# Designing a nanobody against an Imm33-like domain-containing protein

Target, an Imm33-like domain-containing protein from Flavobacterium: MEWNIFEKEQKEICKKYNLEWNSVNENSMLAVNDSLFLNIEPINGLRHNRNGNIEGWYIWSGDEIPHDEENFFKSIHIYHLIDSKPEILKYLGLPVGYRFQIDSKKYEDIWFDEKVANV

Starting nanobody, numbered sequentially: QVQLQESGGGLVQAGGSLRLSCAASGISISIYELAWYRQTPGKQRERIAIITIGGFTNYVDSVKGRFTISRDDAKNTMYLQMNSLIPEDTAVYYCNLTQVLRRNGPEFWGRGTQVTVSS

Here is the predicted structure of the unmutated complex.
Amino acid sequence: MEWNIFEKEQKEICKKYNLEWNSVNENSMLAVNDSLFLNIEPINGLRHNRNGNIEGWYIWSGDEIPHDEENFFKSIHIYHLIDSKPEILKYLGLPVGYRFQIDSKKYEDIWFDEKVANV
Amino acid sequence: QVQLQESGGGLVQAGGSLRLSCAASGISISIYELAWYRQTPGKQRERIAIITIGGFTNYVDSVKGRFTISRDDAKNTMYLQMNSLIPEDTAVYYCNLTQVLRRNGPEFWGRGTQVTVSS
């Protein structure tokens, strides 16, 4: 599947919310938790500044966050999401400081978080 | 039940180095943003260094290039390496953990450790 399709969707989301598109490289990495791949909802994301080859995206599913576990987030290449969770890729163009929450029933919440941005 | 203990402070001559540690118990630091603050008498506490979950770091101008924040999630500890110390660095240093994954995530503070830089 061509990455340009997802970039077009990213630009459409950014336009909808009057935001500049902030591209990601599909060969870069981001952080996910394991429950993302278990069809648990909602899906949540936040974007910090990029660190080298790691985009600043942190993506997890569910309302609960484990209180004590090392390695809650694990890095993967963004291109692995093309087949496993394509529905999140359109949000990856949001600027640093932005967050999203979505589900399979068209719920979509996108907002700016100063604590995420001001690092 | 959550405790943060700073150590490594003390008296040092100008131009010297110190390494501060912040050991956490009762939580895992792996899903927290970690920061060092300092406070001089009569002034507000200021954030001088931060490290995100993904390892992105930022510093105030006055310490940039001299101080390095780091985290060791396996040892549940964060550090501040302080080089080329000057008398203006004299302060009480506090570690801070902030959970940003939830909108109203918890924040924890250490008790502080004194650093005194003599000329």
């Amino acid at each position: 599947m061509e990455w340009n399709i997802f970039e077009k969707e990213q630009k459409e989301i950014c336009k909808k919310y009057n935001l500049e598109w902030n591209s990601v490289n599909e060969n870069s990495m981001l952080a996910v938790n394991d429950s993302l791949f278990l069809n648990i909802e909602p899906i949540n994301g936040l974007r910090h500044n990029r660190n080298g080859n790691i985009e600043g995206w942190y993506i997890w599913s569910g309302d609960e966050i484990p209180h004590d576990e090392e390695n809650f987030f694990k890095s993967i290449h963004i291109y692995h999401l093309i087949d496993s969770k394509p529905e999140i890729l359109k949000y990856l163009g949001l600027p640093v400081g932005y967050r999203f929450q979505i589900d399979s029933k068209k719920y979509e919440d996108i907002w700016f978080d100063e604590k995420v941005a001001n690092v | 039940q959550v405790q943060l203990q700073e150590s490594g402070g003390g008296l040092v001559q100008a131009g010297g180095s110190l390494r501060l540690s912040c050991a956490a118990s009762g939580i895992s630091i792996s899903i927290y943003e970690l920061a060092w603050y300092r406070q001089t008498p009569g002034k507000q506490r200021e954030r001088i260094a931060i490290i995100t979950i993904g390892g992105f770091t930022n510093y105030v101008d006055s310490v940039k290039g001299r101080f390095t924040i780091s985290r060791d999630d396996a040892k549940n500890t964060m550090y501040l390496q302080m080089n080329s110390l000057i008398p203006e660095d004299t302060a009480v240093y506090y570690c801070n953990l902030t959970q940003v994954l939830r909108r109203n995530g918890p924040e924890f503070w250490g008790r502080g450790t004194q650093v005194t830089v003599s000329s």

Every structure and binding outcome here is predicted by computation rather than measured.

## Trial 1

The binder takes leucine in place of Ile31 (CDR1), with phenylalanine in place of Leu101 and leucine in place of Arg103 (CDR3). One would expect far weaker binding than for the parent, the best design so far, here the starting nanobody.

The parent's Ile31 grazes the target, Leu101 rests against target Trp60, Ile65 and Phe73, and Arg103 forms a salt bridge with target Asp109. Leucine cannot make that bridge, which may matter, but the variant has no reliable modelled position.

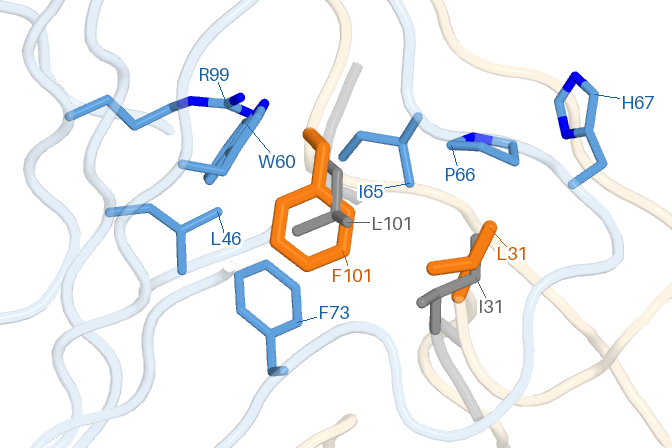
Phenylalanine in place of Leu101 and leucine in place of Ile31 (old side chains gray, new orange), with target Trp60, Ile65 and Phe73 (blue). Throughout, dashed lines are the polar contacts of just the one model drawn; the description keeps to bonds found in a majority of the models.

## Trial 2

Glutamate in place of Ile50 (CDR2) accompanies tyrosine in place of Leu101 and leucine in place of Arg103. Predicted binding strength is far below the parent's.

Ile50 lies against target Val119, a nonpolar side chain that probably suits glutamate poorly. The arginine is also missing again, and no dependable complex emerges to distinguish the effects.

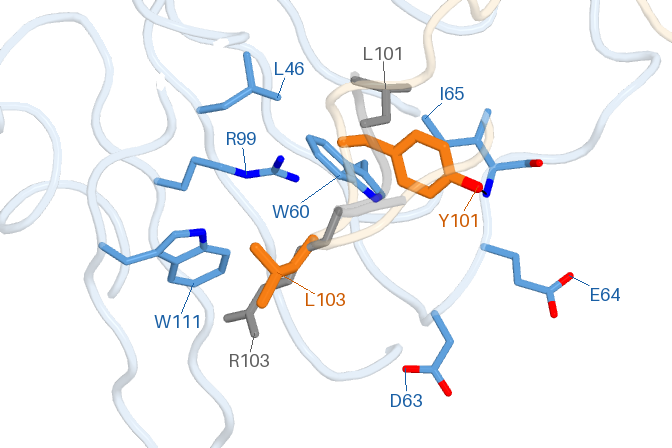
Tyrosine in place of Leu101 and leucine in place of Arg103, with target Trp60, Ile65 and Trp111.

## Trial 3

This variant has glutamine in place of Thr52 (CDR2), tryptophan in place of Val100 (CDR3) and tyrosine in place of Leu101. It loses much of its predicted affinity.

In the parent, Thr52 touches target His48 and Val119, while the Val100 and Leu101 backbones hydrogen-bond to target Arg99. Adjacent large rings might disturb this close approach, though the variant's placement is uncertain.

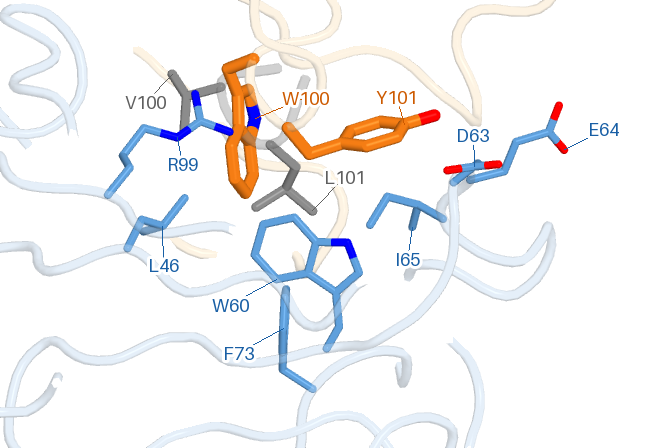
Tyrosine in place of Leu101 and tryptophan in place of Val100, with target Leu46, Trp60 and Arg99.

## Trial 4

Next come lysine in place of Ile27 (CDR1), lysine in place of Gly55 (CDR2) and tyrosine in place of Leu101. The variant is computed to bind far less strongly than the parent.

Ile27 and Gly55 contribute little contact, and the new interface is unresolved. Suspicion falls on the recurring tyrosine, whose hydroxyl may fit a nonpolar patch badly, but its effect is not isolated.

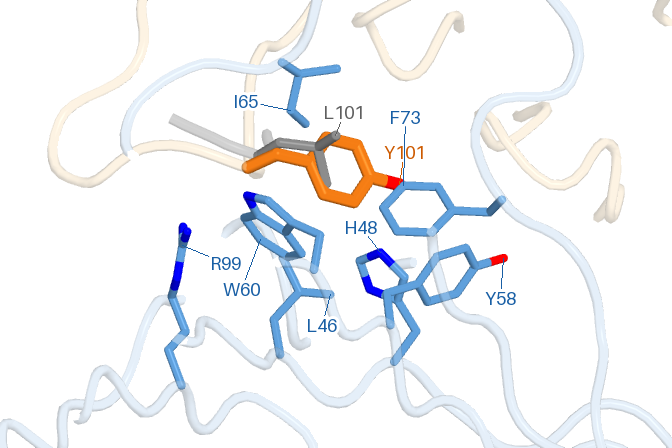
Tyrosine in place of Leu101, with target Trp60, Ile65 and Phe73.

## Trial 5

The substitutions are lysine in place of Ser28 (CDR1), proline in place of Ile50 and isoleucine in place of Arg102 (CDR3). One would expect tighter binding, and this variant becomes the parent.

Where Arg102 only skims the target, Ile102 settles against target Glu64 and Ile65, and neighbouring Leu101 now reaches target Phe72. Lys28 retains contact with target Asp68. Better CDR3 packing plausibly outweighs Pro50's lighter touch on target Val119 and the hydrogen bonds lost by binder Asn58 and Leu101.

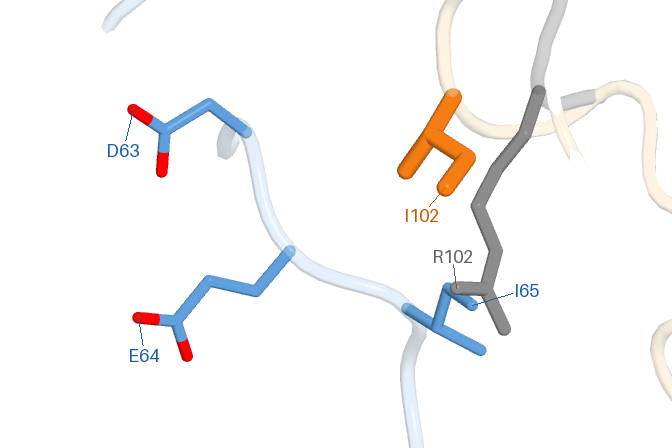
Isoleucine in place of Arg102, with target Asp63, Glu64 and Ile65.

## Trial 6

Arginine in place of Ser30 (CDR1) joins threonine in place of Gly54 and glycine in place of Phe56 (CDR2). Predicted binding strength is higher than the parent's, so all three carry forward.

Ser30's hydrogen bond to the target Glu69 backbone gives way to arginine lying along acidic target Asp68 and Glu70, with a salt bridge to Asp68. Thr54 hydrogen-bonds to target Tyr58, which glycine only brushes, and also meets target Phe73. These gains apparently offset losing Phe56's packing against target Asn51 and Ile54.

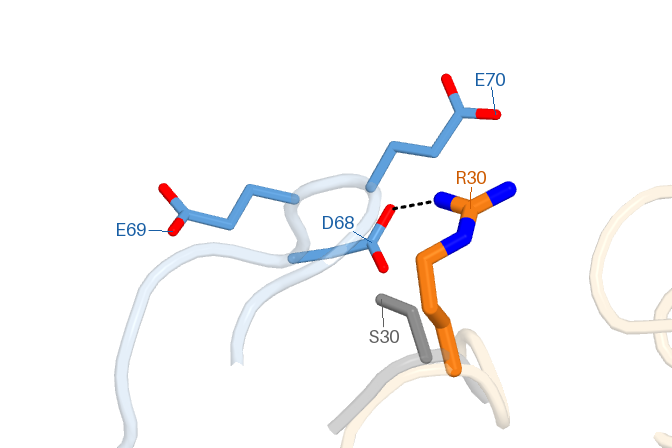
Arginine in place of Ser30, with target Asp68, Glu69 and Glu70.

## Trial 7

The binder receives arginine in place of Lys28, glutamine in place of Thr52 and isoleucine in place of Pro106 (CDR3). It loses predicted affinity.

Arg28 still touches target Asp68, and Gln52 adds hydrogen bonds to the backbone of target Asn49 and Val119. However, Ile106 loses proline's faint contact with target Ile65, and binder Thr54 leaves target Phe73. With gains and losses mixed, the contacts offer no clear explanation.

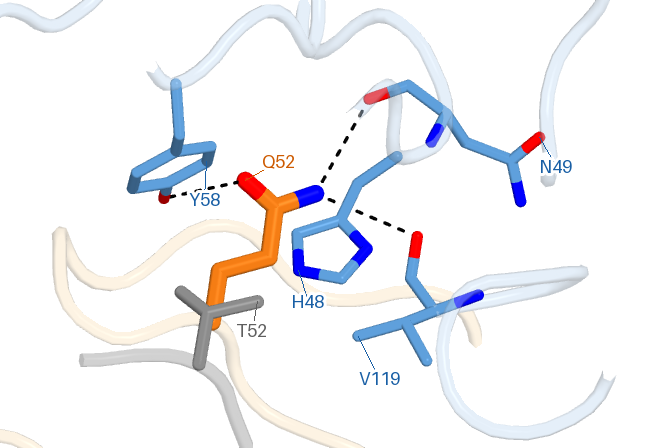
Glutamine in place of Thr52, with target His48, Asn49, Tyr58 and Val119.

## Trial 8

This trial combines threonine in place of Lys28, glycine in place of Thr54 and aspartate in place of Glu107 (CDR3). The variant is modelled to bind far less strongly than the parent.

Thr28 still meets target Asp68, and Asp107 preserves a salt bridge with target Lys115. Gly54, lacking a side chain, gives up the hydrogen bond to target Tyr58 and the packing against aromatic rings, making it the likeliest cause.

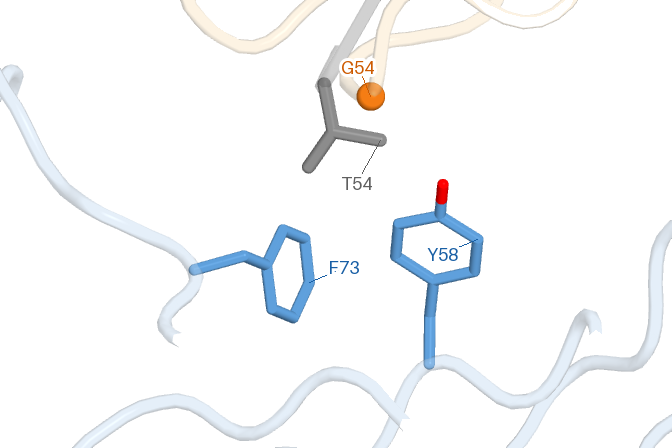
Glycine in place of Thr54, with target Tyr58 and Phe73.

## Trial 9

Here we have asparagine in place of Arg30, tyrosine in place of Val100 and serine in place of Arg103. One would expect much weaker binding than for the parent.

Neutral side chains cannot keep the salt bridges to target Asp68 and Asp109, and tyrosine may crowd valine's spot against target Leu46. Without a trustworthy modelled complex, both explanations remain tentative.

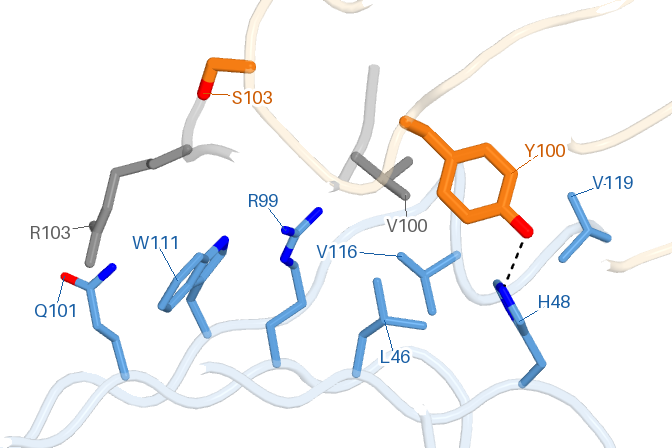
Tyrosine in place of Val100 and serine in place of Arg103, with target Leu46, Arg99 and Trp111.

## Trial 10

Glycine in place of Thr54 comes with leucine in place of Gln99 and aspartate in place of Asn104 (both CDR3). Computed binding strength is far lower than the parent's.

The parent's Gln99 leans on target Ile65, while Asn104 has no lasting contact. The variant cannot be placed reliably, but its outcome agrees with trial 8 in suggesting that Thr54 matters.

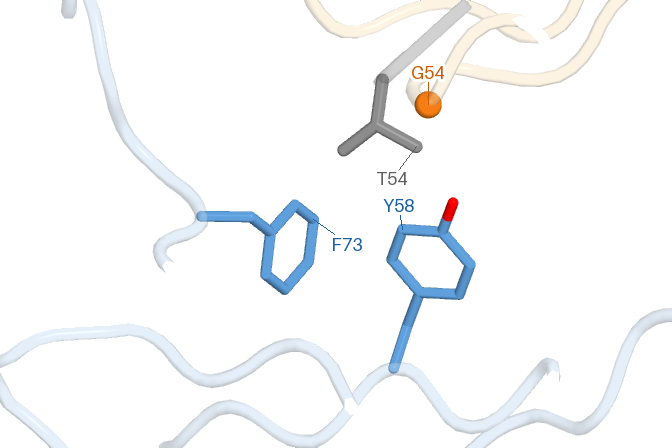
Glycine in place of Thr54, beside target Tyr58 and Phe73.

## Trial 11

The variant carries leucine in place of Arg30, valine in place of Ile31 and aspartate in place of Asn58 (CDR2). Its predicted affinity falls sharply.

Leucine cannot pair with the charge of target Asp68, and valine shortens a side chain touching target Asp68 and Phe72. Aspartate lacks the amide donor that may underlie Asn58's hydrogen bond to the target Asn118 backbone. Any could contribute, as the new contacts are undetermined.

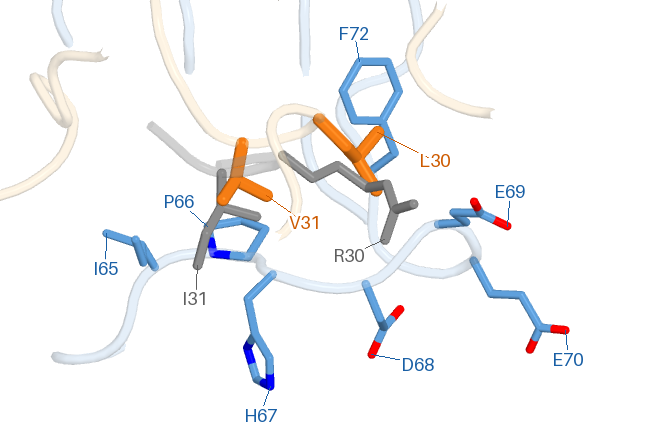
Valine in place of Ile31 and leucine in place of Arg30, with target Asp68, Glu70 and Phe72.

## Trial 12

The sole substitution is asparagine in place of Glu33 (CDR1). The variant is predicted to bind less strongly than the parent.

Both residues hydrogen-bond to target His48, but only glutamate also packs against it. The binder's framework Arg47 additionally loses its hydrogen bond to the target Lys115 backbone. Glutamate's reach, charge or both seem useful.

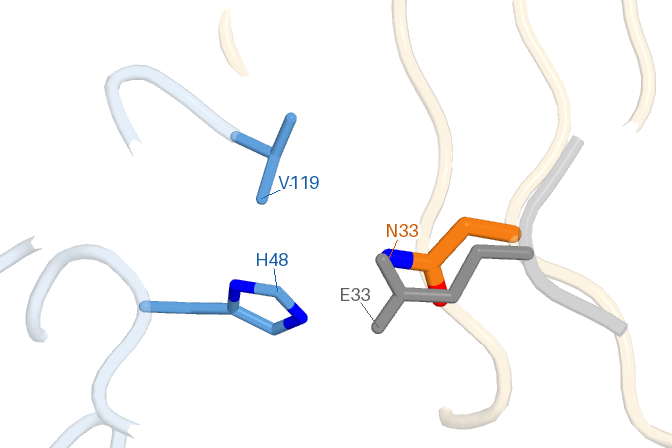
Asparagine in place of Glu33, with target His48 and Val119.

## Trial 13

Now the binder takes tyrosine in place of Thr98 (CDR3). One would expect tighter binding, and the variant becomes the parent.

Threonine scarcely reaches target Lys115. Tyrosine lies against target Lys115 and Asp113 and hydrogen-bonds to the latter. The gain belongs to this substitution, probably because its ring spans a gap, even though binder Ile31 loses packing elsewhere.

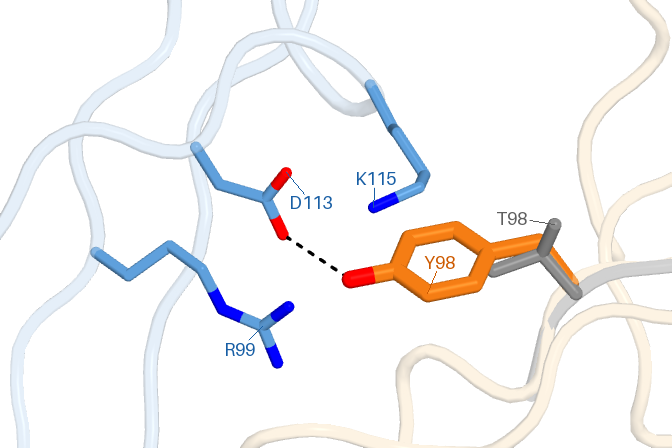
Tyrosine in place of Thr98, with target Arg99, Asp113 and Lys115.

## Trial 14

Tyrosine in place of Lys28 accompanies tryptophan in place of Pro50 and methionine in place of Arg103. Predicted binding strength is far below the parent's.

Positive charges disappear beside target Asp68 and Asp109, and tryptophan may be too bulky for proline's place against target Val119. No convincing bound arrangement is available to check either idea.

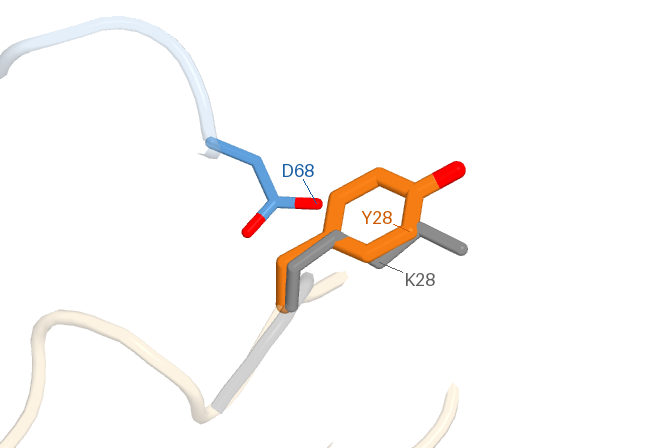
Tyrosine in place of Lys28, with target Asp68, the variant overlaid on the parent's pose.

## Trial 15

This variant has arginine in place of Tyr98. It loses a great deal of predicted affinity.

Arginine might seem a natural partner for target Asp113, but target Lys115 and Arg99 are nearby. Repulsion and loss of the ring's packing are plausible causes, although the variant's own contacts are uncertain.

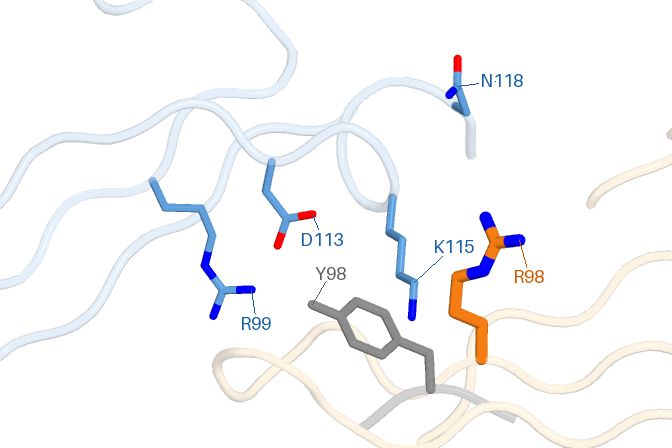
Arginine in place of Tyr98, with target Arg99, Asp113 and Lys115.

## Trial 16

The substitution is phenylalanine in place of Leu101. The variant is predicted to bind about as strongly as the parent, which is retained.

Both side chains nestle against target Trp60, Pro66, Phe72 and Phe73, though the backbone hydrogen bond to Trp60 disappears. This tolerance suggests that trial 1 suffers from its other substitutions, bearing in mind its different parent.

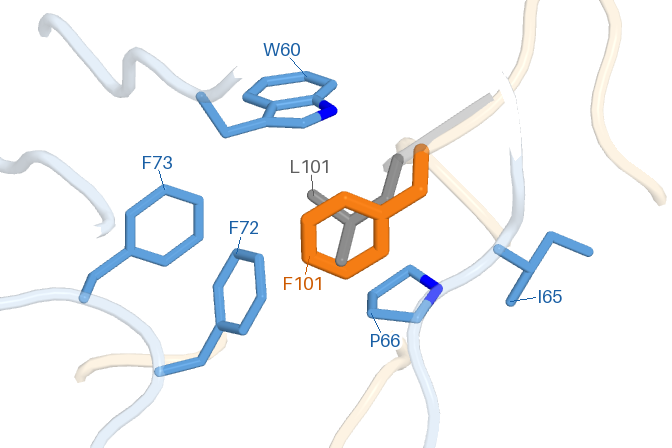
Phenylalanine in place of Leu101, with target Trp60, Pro66, Phe72 and Phe73.

## What this target wants from a binder

The best design comes from trial 13 and includes the substitutions of trials 5 and 6. It is predicted to bind far better than the starting nanobody.

Final sequence: QVQLQESGGGLVQAGGSLRLSCAASGIKIRIYELAWYRQTPGKQRERIAPITITGGTNYVDSVKGRFTISRDDAKNTMYLQMNSLIPEDTAVYYCNLYQVLIRNGPEFWGRGTQVTVSS

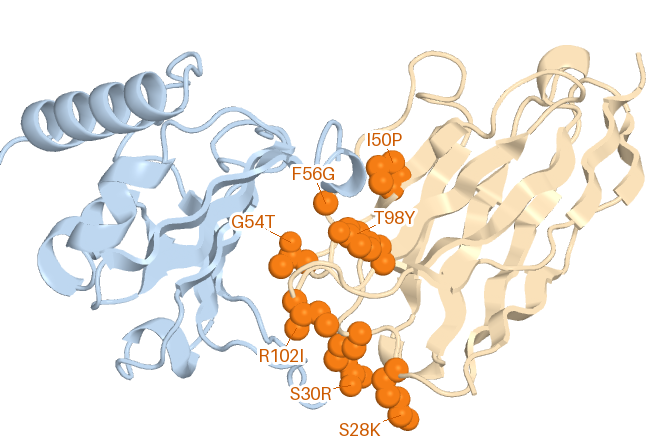
The final complex, target pale blue and binder pale orange, with side chains that differ from the start as orange spheres.

In CDR3, the predictions favor tyrosine at 98 against target Asp113 and Lys115, and leucine or phenylalanine at 101 in the aromatic patch around target Trp60. In CDR1, they prefer glutamate to asparagine at 33, beside target His48. Single substitutions support these choices.

Combined substitutions suggest, less firmly, arginines at 30 and 103 for target Asp68 and Asp109, and threonine at 54 for target Tyr58 and Phe73. They also point to branched nonpolar residues, valine at 100 and isoleucine at 102, against target Leu46 and Ile65 respectively.

The predictions disfavor arginine at 98. With less certainty about the cause, they also disfavor tyrosine at 101, large rings at 100, a neutral residue at 103 and a return to glycine at 54.